The binding site on this target is a greasy strip hemmed in by charge. L38, L88, A89 and L93 offer a surface that wants to be covered, but the acids E84, E85 and E96 and the lysines K91 and K92 crowd around it, with the polar Q41, S95 and H99 close by. A binder has to bury the strip without setting like charges against each other or leaving polar groups unpaired.

The target is the phosphocarrier protein HPr from Chlamydiia, possibly one domain of it. HPr is a small protein that relays phosphate in bacterial sugar uptake. Everything said here about poses and binding is calculated by a model; none of it has been measured.

Target sequence: MKENSNQKKTCPSQARAYFVVQNDRGIHTRPATEIVRLASQFKCDLRLNYRKIEVNARSILGILMLEAGKGARILVKAKGDDAEEAILAMKKLASEQFHIKY

The binder is a nanobody, numbered sequentially along the chain rather than by an antibody scheme.

Starting nanobody: EVQLVESGGGLVQAGGSLRLFCAASGFTLSNALMAWLRQAPGKRREWVALIEAGGDTEYADSVKDRFTISRDNAKNTVSLQMNSLKPEDTAIYFCARVDSDYRILWGQGTQVTVSS

Predicted complex (target, then binder):
């Protein structure tokens, strides 16, 4: 999308949604790596929240500190121009169990 | 070329119903996450409904129990049934696809206007 230089206000997009961890072993190193790879496709600020812990979706160590097991409902928060895209992409990745079977 | 085309928008009275359609061309919908988003004047675009490749659906709180997303594989379309419409539902509604590379394809949008 080409940016218009006219003086219209641009509010940064904000979006949030949950996904449920379907992986039997929860979010360990492989799912965490997939999350970071996906987050790198977007420019928005991406945060994951679980049990009052909020971490940067671009930090493998941060994601692992969530200690999210199977069934955990993870809140994804996005802020930036591509926030809605990032939310939709993250939900798709989670529905595919972060490309890990069983 | 790969495209999403929305249709079914229009003017409707508050309390009424409207059904939007999103037709896919150049690809099949079978393994895509499809979503409807909307953008009201002066507001940021927000997602309202989605359907996963496996058929599971999810809705934003503001439209839950009023909107229903569904997929028709035979017609290669996704639809959004909107019931009990309110003036705050007035927006341009966009269809979106998340592909296997997590790239987003957007439709051009269809206007929905709900009058009081």

In the starting model, the nanobody's Y102 is the busiest residue, lying against the target's L38, A89, K92, L93 and H99 and hydrogen-bonding to E96 and H99. V98 and A35 cover L88, I104 and W106 sit at E85, and E58 pairs with K91. Each variant below is compared with the incumbent, the best design so far, and replaces it only if it comes out ahead.

### I104D

I104, in CDR3, packs against the target's E85. This substitution trades its greasy side chain for a short acid. The variant comes out behind in the prediction, and the incumbent stays. The model finds no pose it can trust, so there are no new contacts to read. A likely reason is charge: an aspartate here would face a glutamate, and the greasy contact would be gone as well.

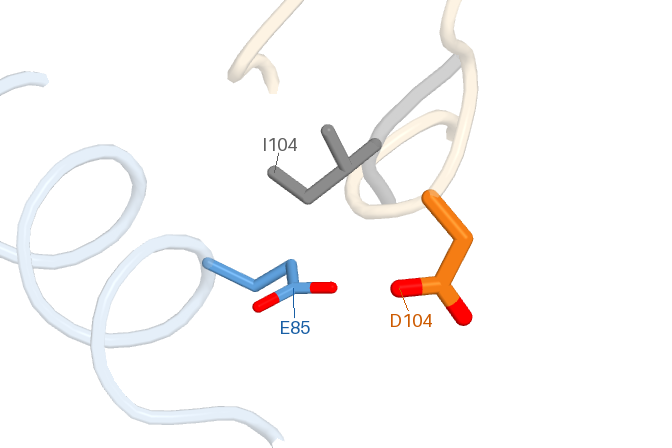
Close-up of I104D, with the old side chain in gray, the new one in orange and the target's E85 in blue, drawn on the earlier design's pose. Throughout, dashed lines are the polar contacts of just the one model drawn; a bond that most other predictions lack is treated as absent in the text.

### Y102H

Y102 is the CDR3 residue with the widest reach, touching the target's L38, A89, K92, L93 and H99 and hydrogen-bonding to E96 and H99. Histidine keeps a ring, but a smaller and more polar one. The substitution is computed to be unfavorable, and the incumbent is unchanged. No reliable placement emerges for H102. The smaller ring probably covers less of the greasy strip.

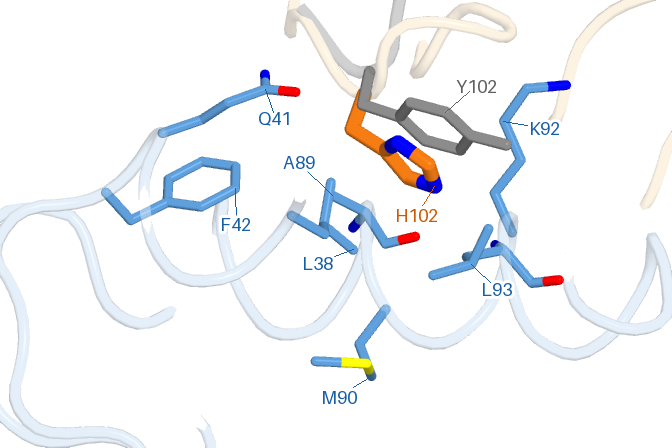
Close-up of Y102H on the earlier design's pose, with the target's L38, Q41, F42, A89, M90, K92 and L93.

### L33M, L50K and I104L

Three greasy nanobody residues change together: L33, which packs on the target's K92; L50, which packs on K91; and I104, which packs on E85. The variant falls behind the incumbent in the prediction and is dropped. Its pose is too uncertain to interpret. K50 would bring a positive charge towards K91, a plausible handicap, but the trial cannot separate it from the other two substitutions.

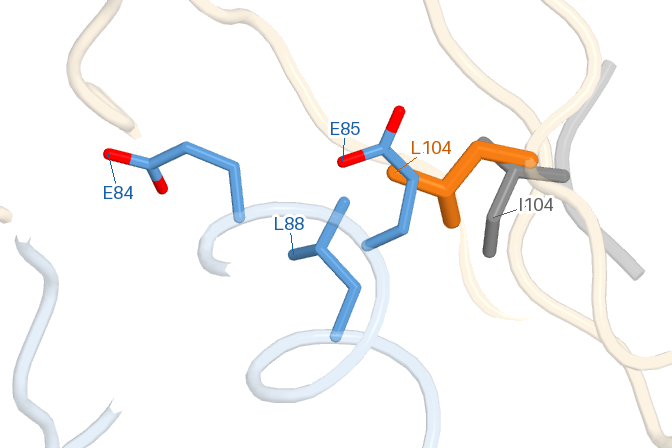
Close-up of I104L on the earlier design's pose, with the target's E84, E85 and L88.

### E58N, S100D and Y102T

Here E58 gives up its acid, and with it the salt bridge to the target's K91. S100, which has only a slight contact with K92, becomes an acid, and Y102 shrinks to threonine. The prediction puts this variant behind, so the incumbent carries on. The modelled complex is not dependable enough to show new contacts. Losing the tyrosine ring and the E58 charge could both hurt, and nothing here tells them apart.

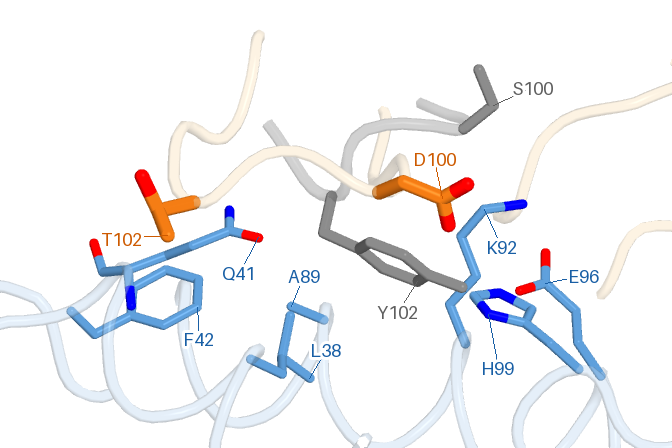
Close-up of Y102T and S100D on the earlier design's pose, with the target's L38, Q41, F42, A89, K92, E96 and H99.

### E52H, E58Q and D99E

In CDR2, E52 packs on the target's S95 and E58 forms the salt bridge with K91; in CDR3, D99 makes only a glancing contact with K92. The first two lose their negative charge, while the third keeps it on a longer side chain. Together they are computed to be unfavorable, and the incumbent holds. The model does not commit to an arrangement. Weaker charge pairing with the lysines is one possible reason, though the cause cannot be assigned to any one substitution.

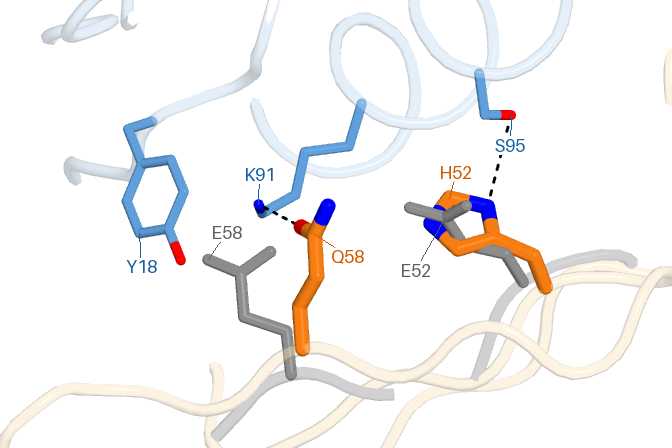
Close-up of E58Q and E52H, with the target's Y18, K91 and S95.

### L33I

L33, in CDR1, packs on the target's K92. Isoleucine has the same size and greasiness, with its branch closer to the backbone. Even so, the variant comes out behind in the prediction, leaving the incumbent in place. With no confident placement for I33, the contacts do not explain the result; at most, it hints that side-chain shape matters here.

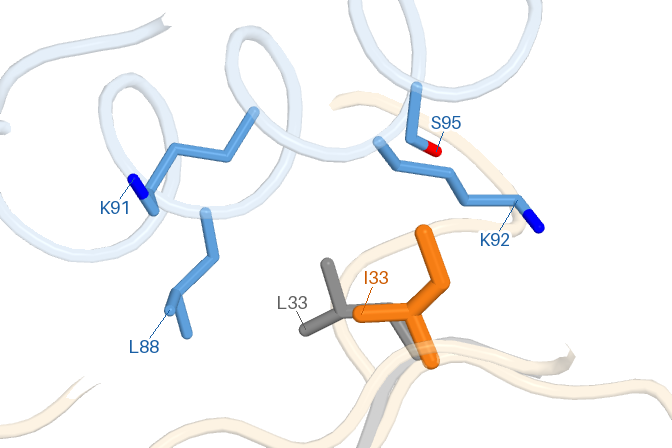
Close-up of L33I on the earlier design's pose, with the target's L88, K91, K92 and S95.

### Y102W

The incumbent's Y102 still spans the target's L38, A89, K92, L93 and H99, with hydrogen bonds to E96 and H99. Tryptophan offers a larger aromatic surface but no hydroxyl. This substitution, too, is predicted to be worse, and it is not carried forward. The pose is again unreliable. Extra ring area does not seem to make up for the lost hydroxyl, or the bulk may simply not fit.

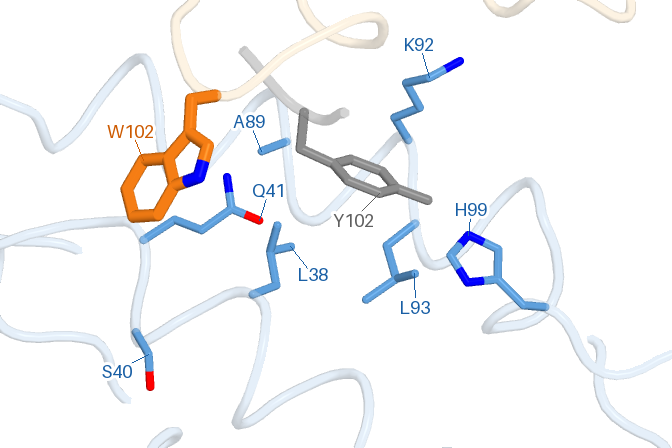
Close-up of Y102W on the earlier design's pose, with the target's L38, S40, Q41, A89, K92, L93 and H99.

### M34D, D101S and Y102T

M34 has no steady contact with the target. D101 hydrogen-bonds to the target's Q41 through its backbone, and Y102 is the broad aromatic contact already described. All three change at once, and the variant lands behind the incumbent in the prediction. Nothing firm can be said about its new contacts. Threonine's small side chain cannot replace a tyrosine ring, which may contribute, but the other two substitutions remain possible causes.

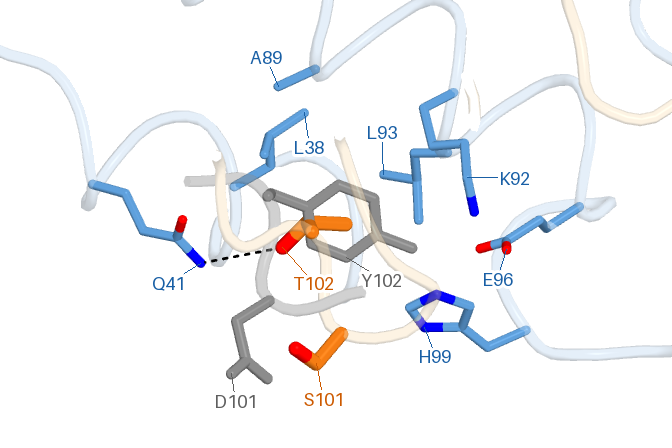
Close-up of Y102T and D101S, with the target's L38, Q41, A89, K92, L93, E96 and H99.

### A96F

A96, at the start of CDR3, only just reaches the target's L88. Phenylalanine puts a large ring where there was a single methyl group. The substitution is computed to be unfavorable, so the alanine stays. The model offers no settled pose. Crowding is the likeliest explanation, since the ring needs far more room than the alanine did.

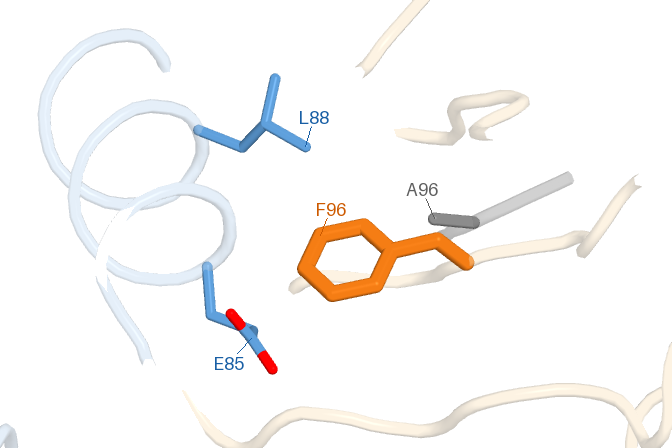
Close-up of A96F, with the target's E85 and L88.

### E58Q

This variant tests E58 alone. Its salt bridge with the target's K91 cannot survive the change to glutamine, which is similar in size but neutral. The prediction places it behind, and the incumbent remains. No trustworthy contacts are seen for Q58. The lost charge pairing is a reasonable suspect, though one substitution is thin evidence for it.

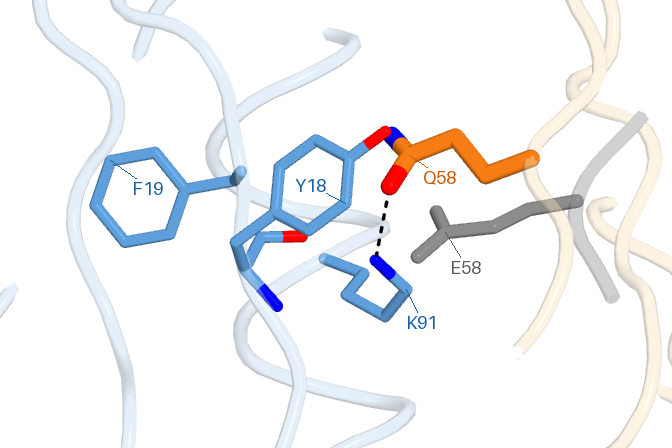
Close-up of E58Q, with the target's Y18, F19 and K91.

### Y102V

Valine keeps some greasy character at position 102 but removes both the ring and the hydroxyl that serve the target's L38, A89, K92, L93, E96 and H99. The variant is predicted to be worse than the incumbent and is set aside. Its placement is not resolved with confidence. Greasiness alone seems not to be enough: valine is too small to cover the same surface and cannot form the hydrogen bonds.

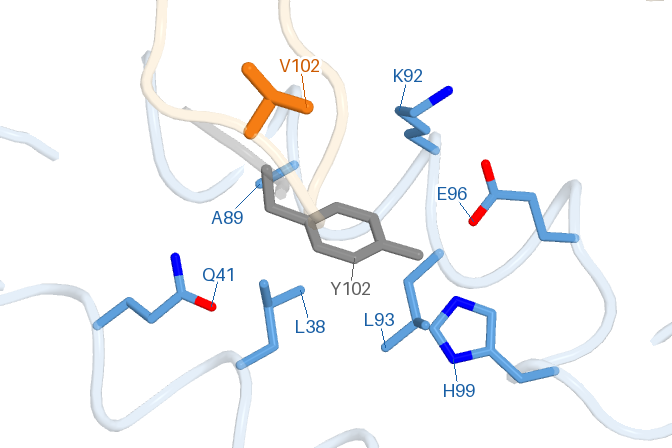
Close-up of Y102V on the earlier design's pose, with the target's L38, Q41, A89, K92, L93, E96 and H99.

### D101H

D101 meets the target through its backbone, which hydrogen-bonds to Q41; its side chain makes no listed contact. Histidine replaces the acid with a ring. The variant comes out far ahead in the prediction and becomes the incumbent. Yet the contact at this position is the same backbone hydrogen bond to Q41, so the contacts do not explain the size of the gain.

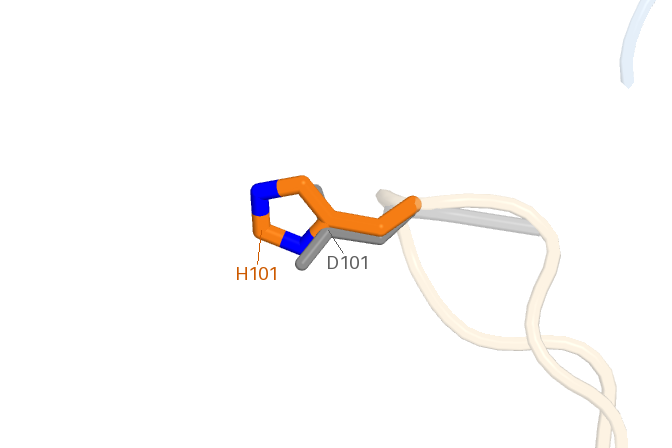
Close-up of D101H, where no target residue lies close enough to be drawn.

### L33F

In the new incumbent, L33 packs on both K91 and K92 of the target. Phenylalanine is larger and aromatic. The substitution is computed to be strongly favorable, and F33 joins H101 in the incumbent. F33 touches the same two lysines, and the nanobody's W47 now packs on K91 too. In exchange, N31 loses its backbone hydrogen bond to K92, and W47 loses one to the backbone of R16. An aromatic face suits lysine, with its greasy chain and positive charge, which may be why the trade pays.

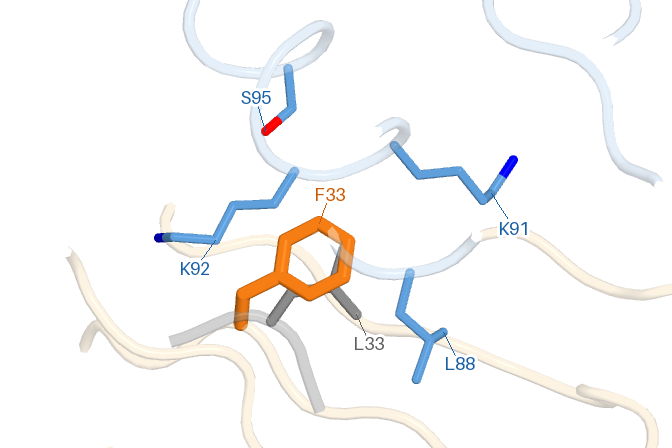
Close-up of L33F, with the target's L88, K91, K92 and S95.

### L50M, E58Q and S100D

L50 packs on the target's K91, E58 forms a salt bridge with it, and S100 lightly touches K92. The variant changes all three and falls behind in the prediction, so the incumbent stands. M50 still packs on K91, while Q58 has only a hydrogen bond to it. D100 gains a salt bridge with K92 but sits near the like-charged E96, and L37 loses its contact with E84. The mixed charge effects may cancel, but no single substitution can be blamed.

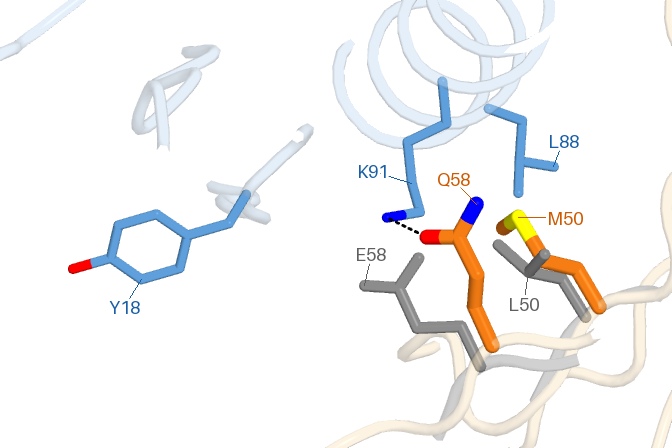
Close-up of E58Q and L50M, with the target's Y18, L88 and K91.

### L29I

L29 belongs to CDR1 but has no steady contact with the target. Isoleucine is an equally greasy isomer. The prediction shows practically no difference, and the incumbent is kept. I29 does not touch the target either; the only listed change is that L37 no longer packs on E84. A near-neutral result fits a conservative swap away from the interface.

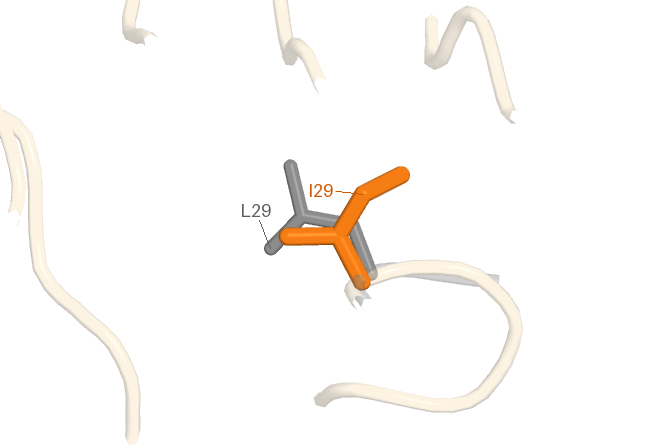
Close-up of L29I, where no target residue lies close enough to be drawn.

### L50R, S100K and I104L

Two of these substitutions add positive charge: one at L50, which packs on the target's K91, and one at S100, beside K92. The third swaps I104, on E85, for its isomer. The variant is computed to be strongly unfavorable and goes no further. R50 still packs on K91 but sets like charge beside it. L104 touches both E85 and L88, and R45 gains a salt bridge with E85. Those gains evidently do not rescue the design; added positive charge near the lysines is a likely burden, though the trial does not isolate it.

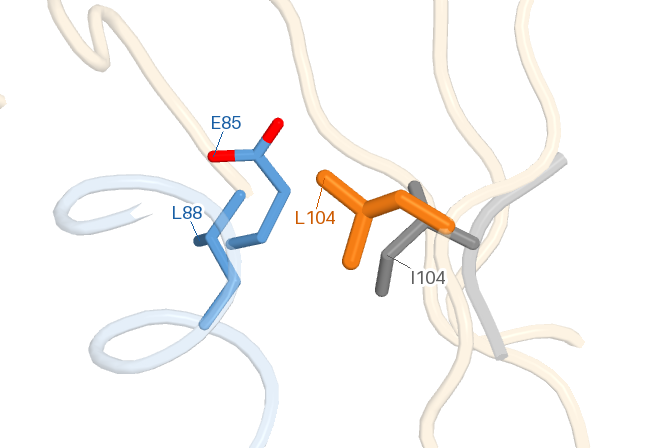
Close-up of I104L, with the target's E85 and L88.

### M34D, L50S and E52N

M34 does not touch the target, L50 packs on its K91, and E52 packs on its S95. All three become small or medium-sized polar residues. The variant comes out ahead in the prediction, and all three substitutions enter the incumbent. N52 still packs on S95 and now hydrogen-bonds to it, including to its backbone. S50 keeps only a slight contact with K91, and D34 has none. Elsewhere, N31 regains its backbone hydrogen bond to K92, R45 pairs with E84, and I104 reaches F42, while L37 loses E84 and W47 loses A17. Asparagine's match with a polar serine is an attractive reason, but the three substitutions share the credit.

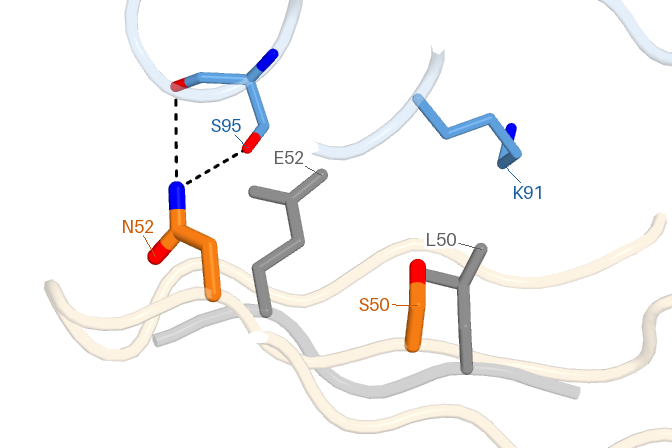
Close-up of E52N and L50S, with the target's K91 and S95.

### E58G

E58 still holds its salt bridge with the target's K91. Glycine removes the side chain altogether. The variant is predicted to be about level with the incumbent, which is retained. G58 has no steady contact with the target. Losing the charge pair therefore seems to cost little in this background, which weakens the charge explanation for the earlier E58Q result, obtained in a different one.

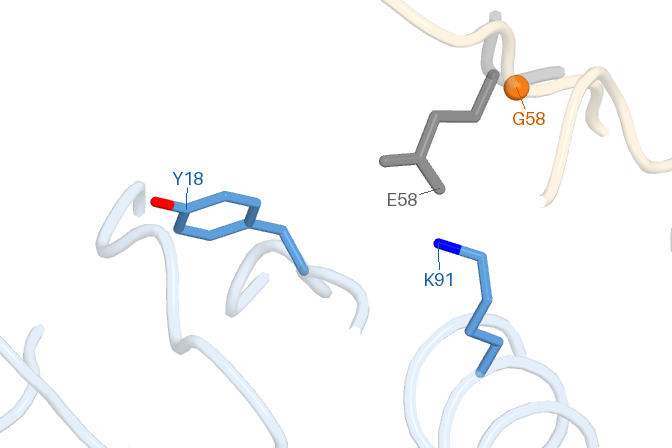
Close-up of E58G, with the target's Y18 and K91.

### V98R

V98, in CDR3, packs on the target's L88 and K92. Arginine is much larger and positively charged. The prediction puts this variant far behind, and valine stays. The model cannot place R98 with confidence. Both bulk and like charge beside K92 probably count against it.

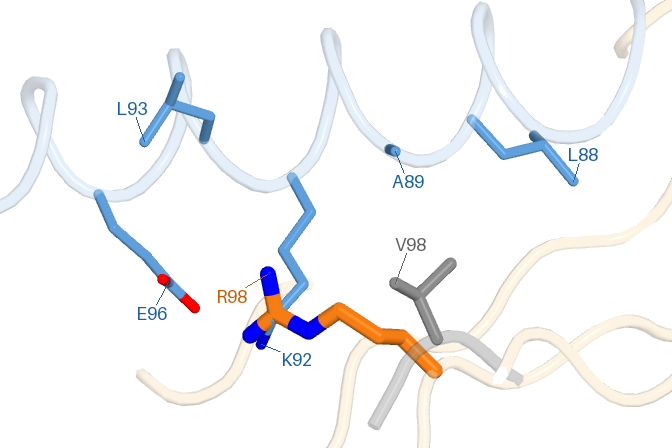
Close-up of V98R on the earlier design's pose, with the target's L88, A89, K92, L93 and E96.

### The final design and what the site wants

The best design overall carries L33F, M34D, L50S, E52N and D101H, and it is predicted to be far better than the starting nanobody.

Final nanobody: EVQLVESGGGLVQAGGSLRLFCAASGFTLSNAFDAWLRQAPGKRREWVASINAGGDTEYADSVKDRFTISRDNAKNTVSLQMNSLKPEDTAIYFCARVDSHYRILWGQGTQVTVSS

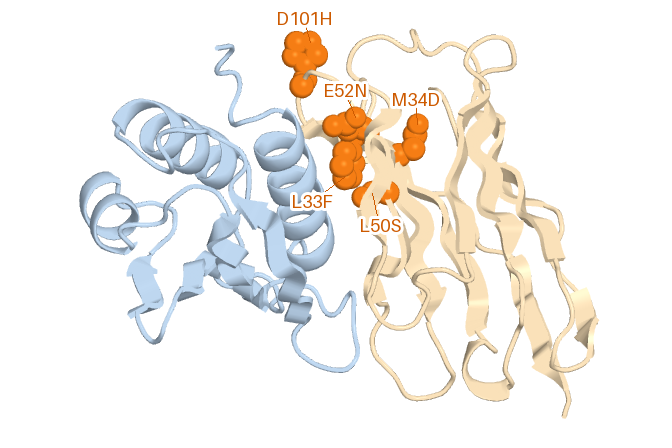
The whole final complex, with the target in pale blue, the nanobody in pale orange and the side chains that differ from the start as orange spheres.

The predictions favor keeping tyrosine at 102, where a ring and a hydroxyl together serve L38, A89, K92, L93 and H99. Histidine, tryptophan and valine each fall behind alone, and threonine does so in company. At 33, they favor phenylalanine against K91 and K92; isoleucine does worse than leucine, and methionine appears only in a losing combination.

Position 98 wants a compact, greasy residue over L88, and 96 has little room for a large ring. Position 104 sits best with isoleucine near E85 and F42. An acid there is unfavorable, while leucine has been tried only in losing combinations, so its own effect is unknown.

At 52, asparagine suits S95, although its gain is shared with the changes at 34 and 50. Histidine at 101 is strongly favored for reasons the contacts do not reveal. The acid at 58 looks useful but not essential: glutamine falls behind in one background, and glycine is neutral in another.

Above all, match the charges. Avoid adding positive side chains beside K91 and K92, or negative ones beside E84, E85 and E96. The evidence is clearest for V98R and I104D, and only suggestive for the charged residues tried at 50 and 100, which never changed alone.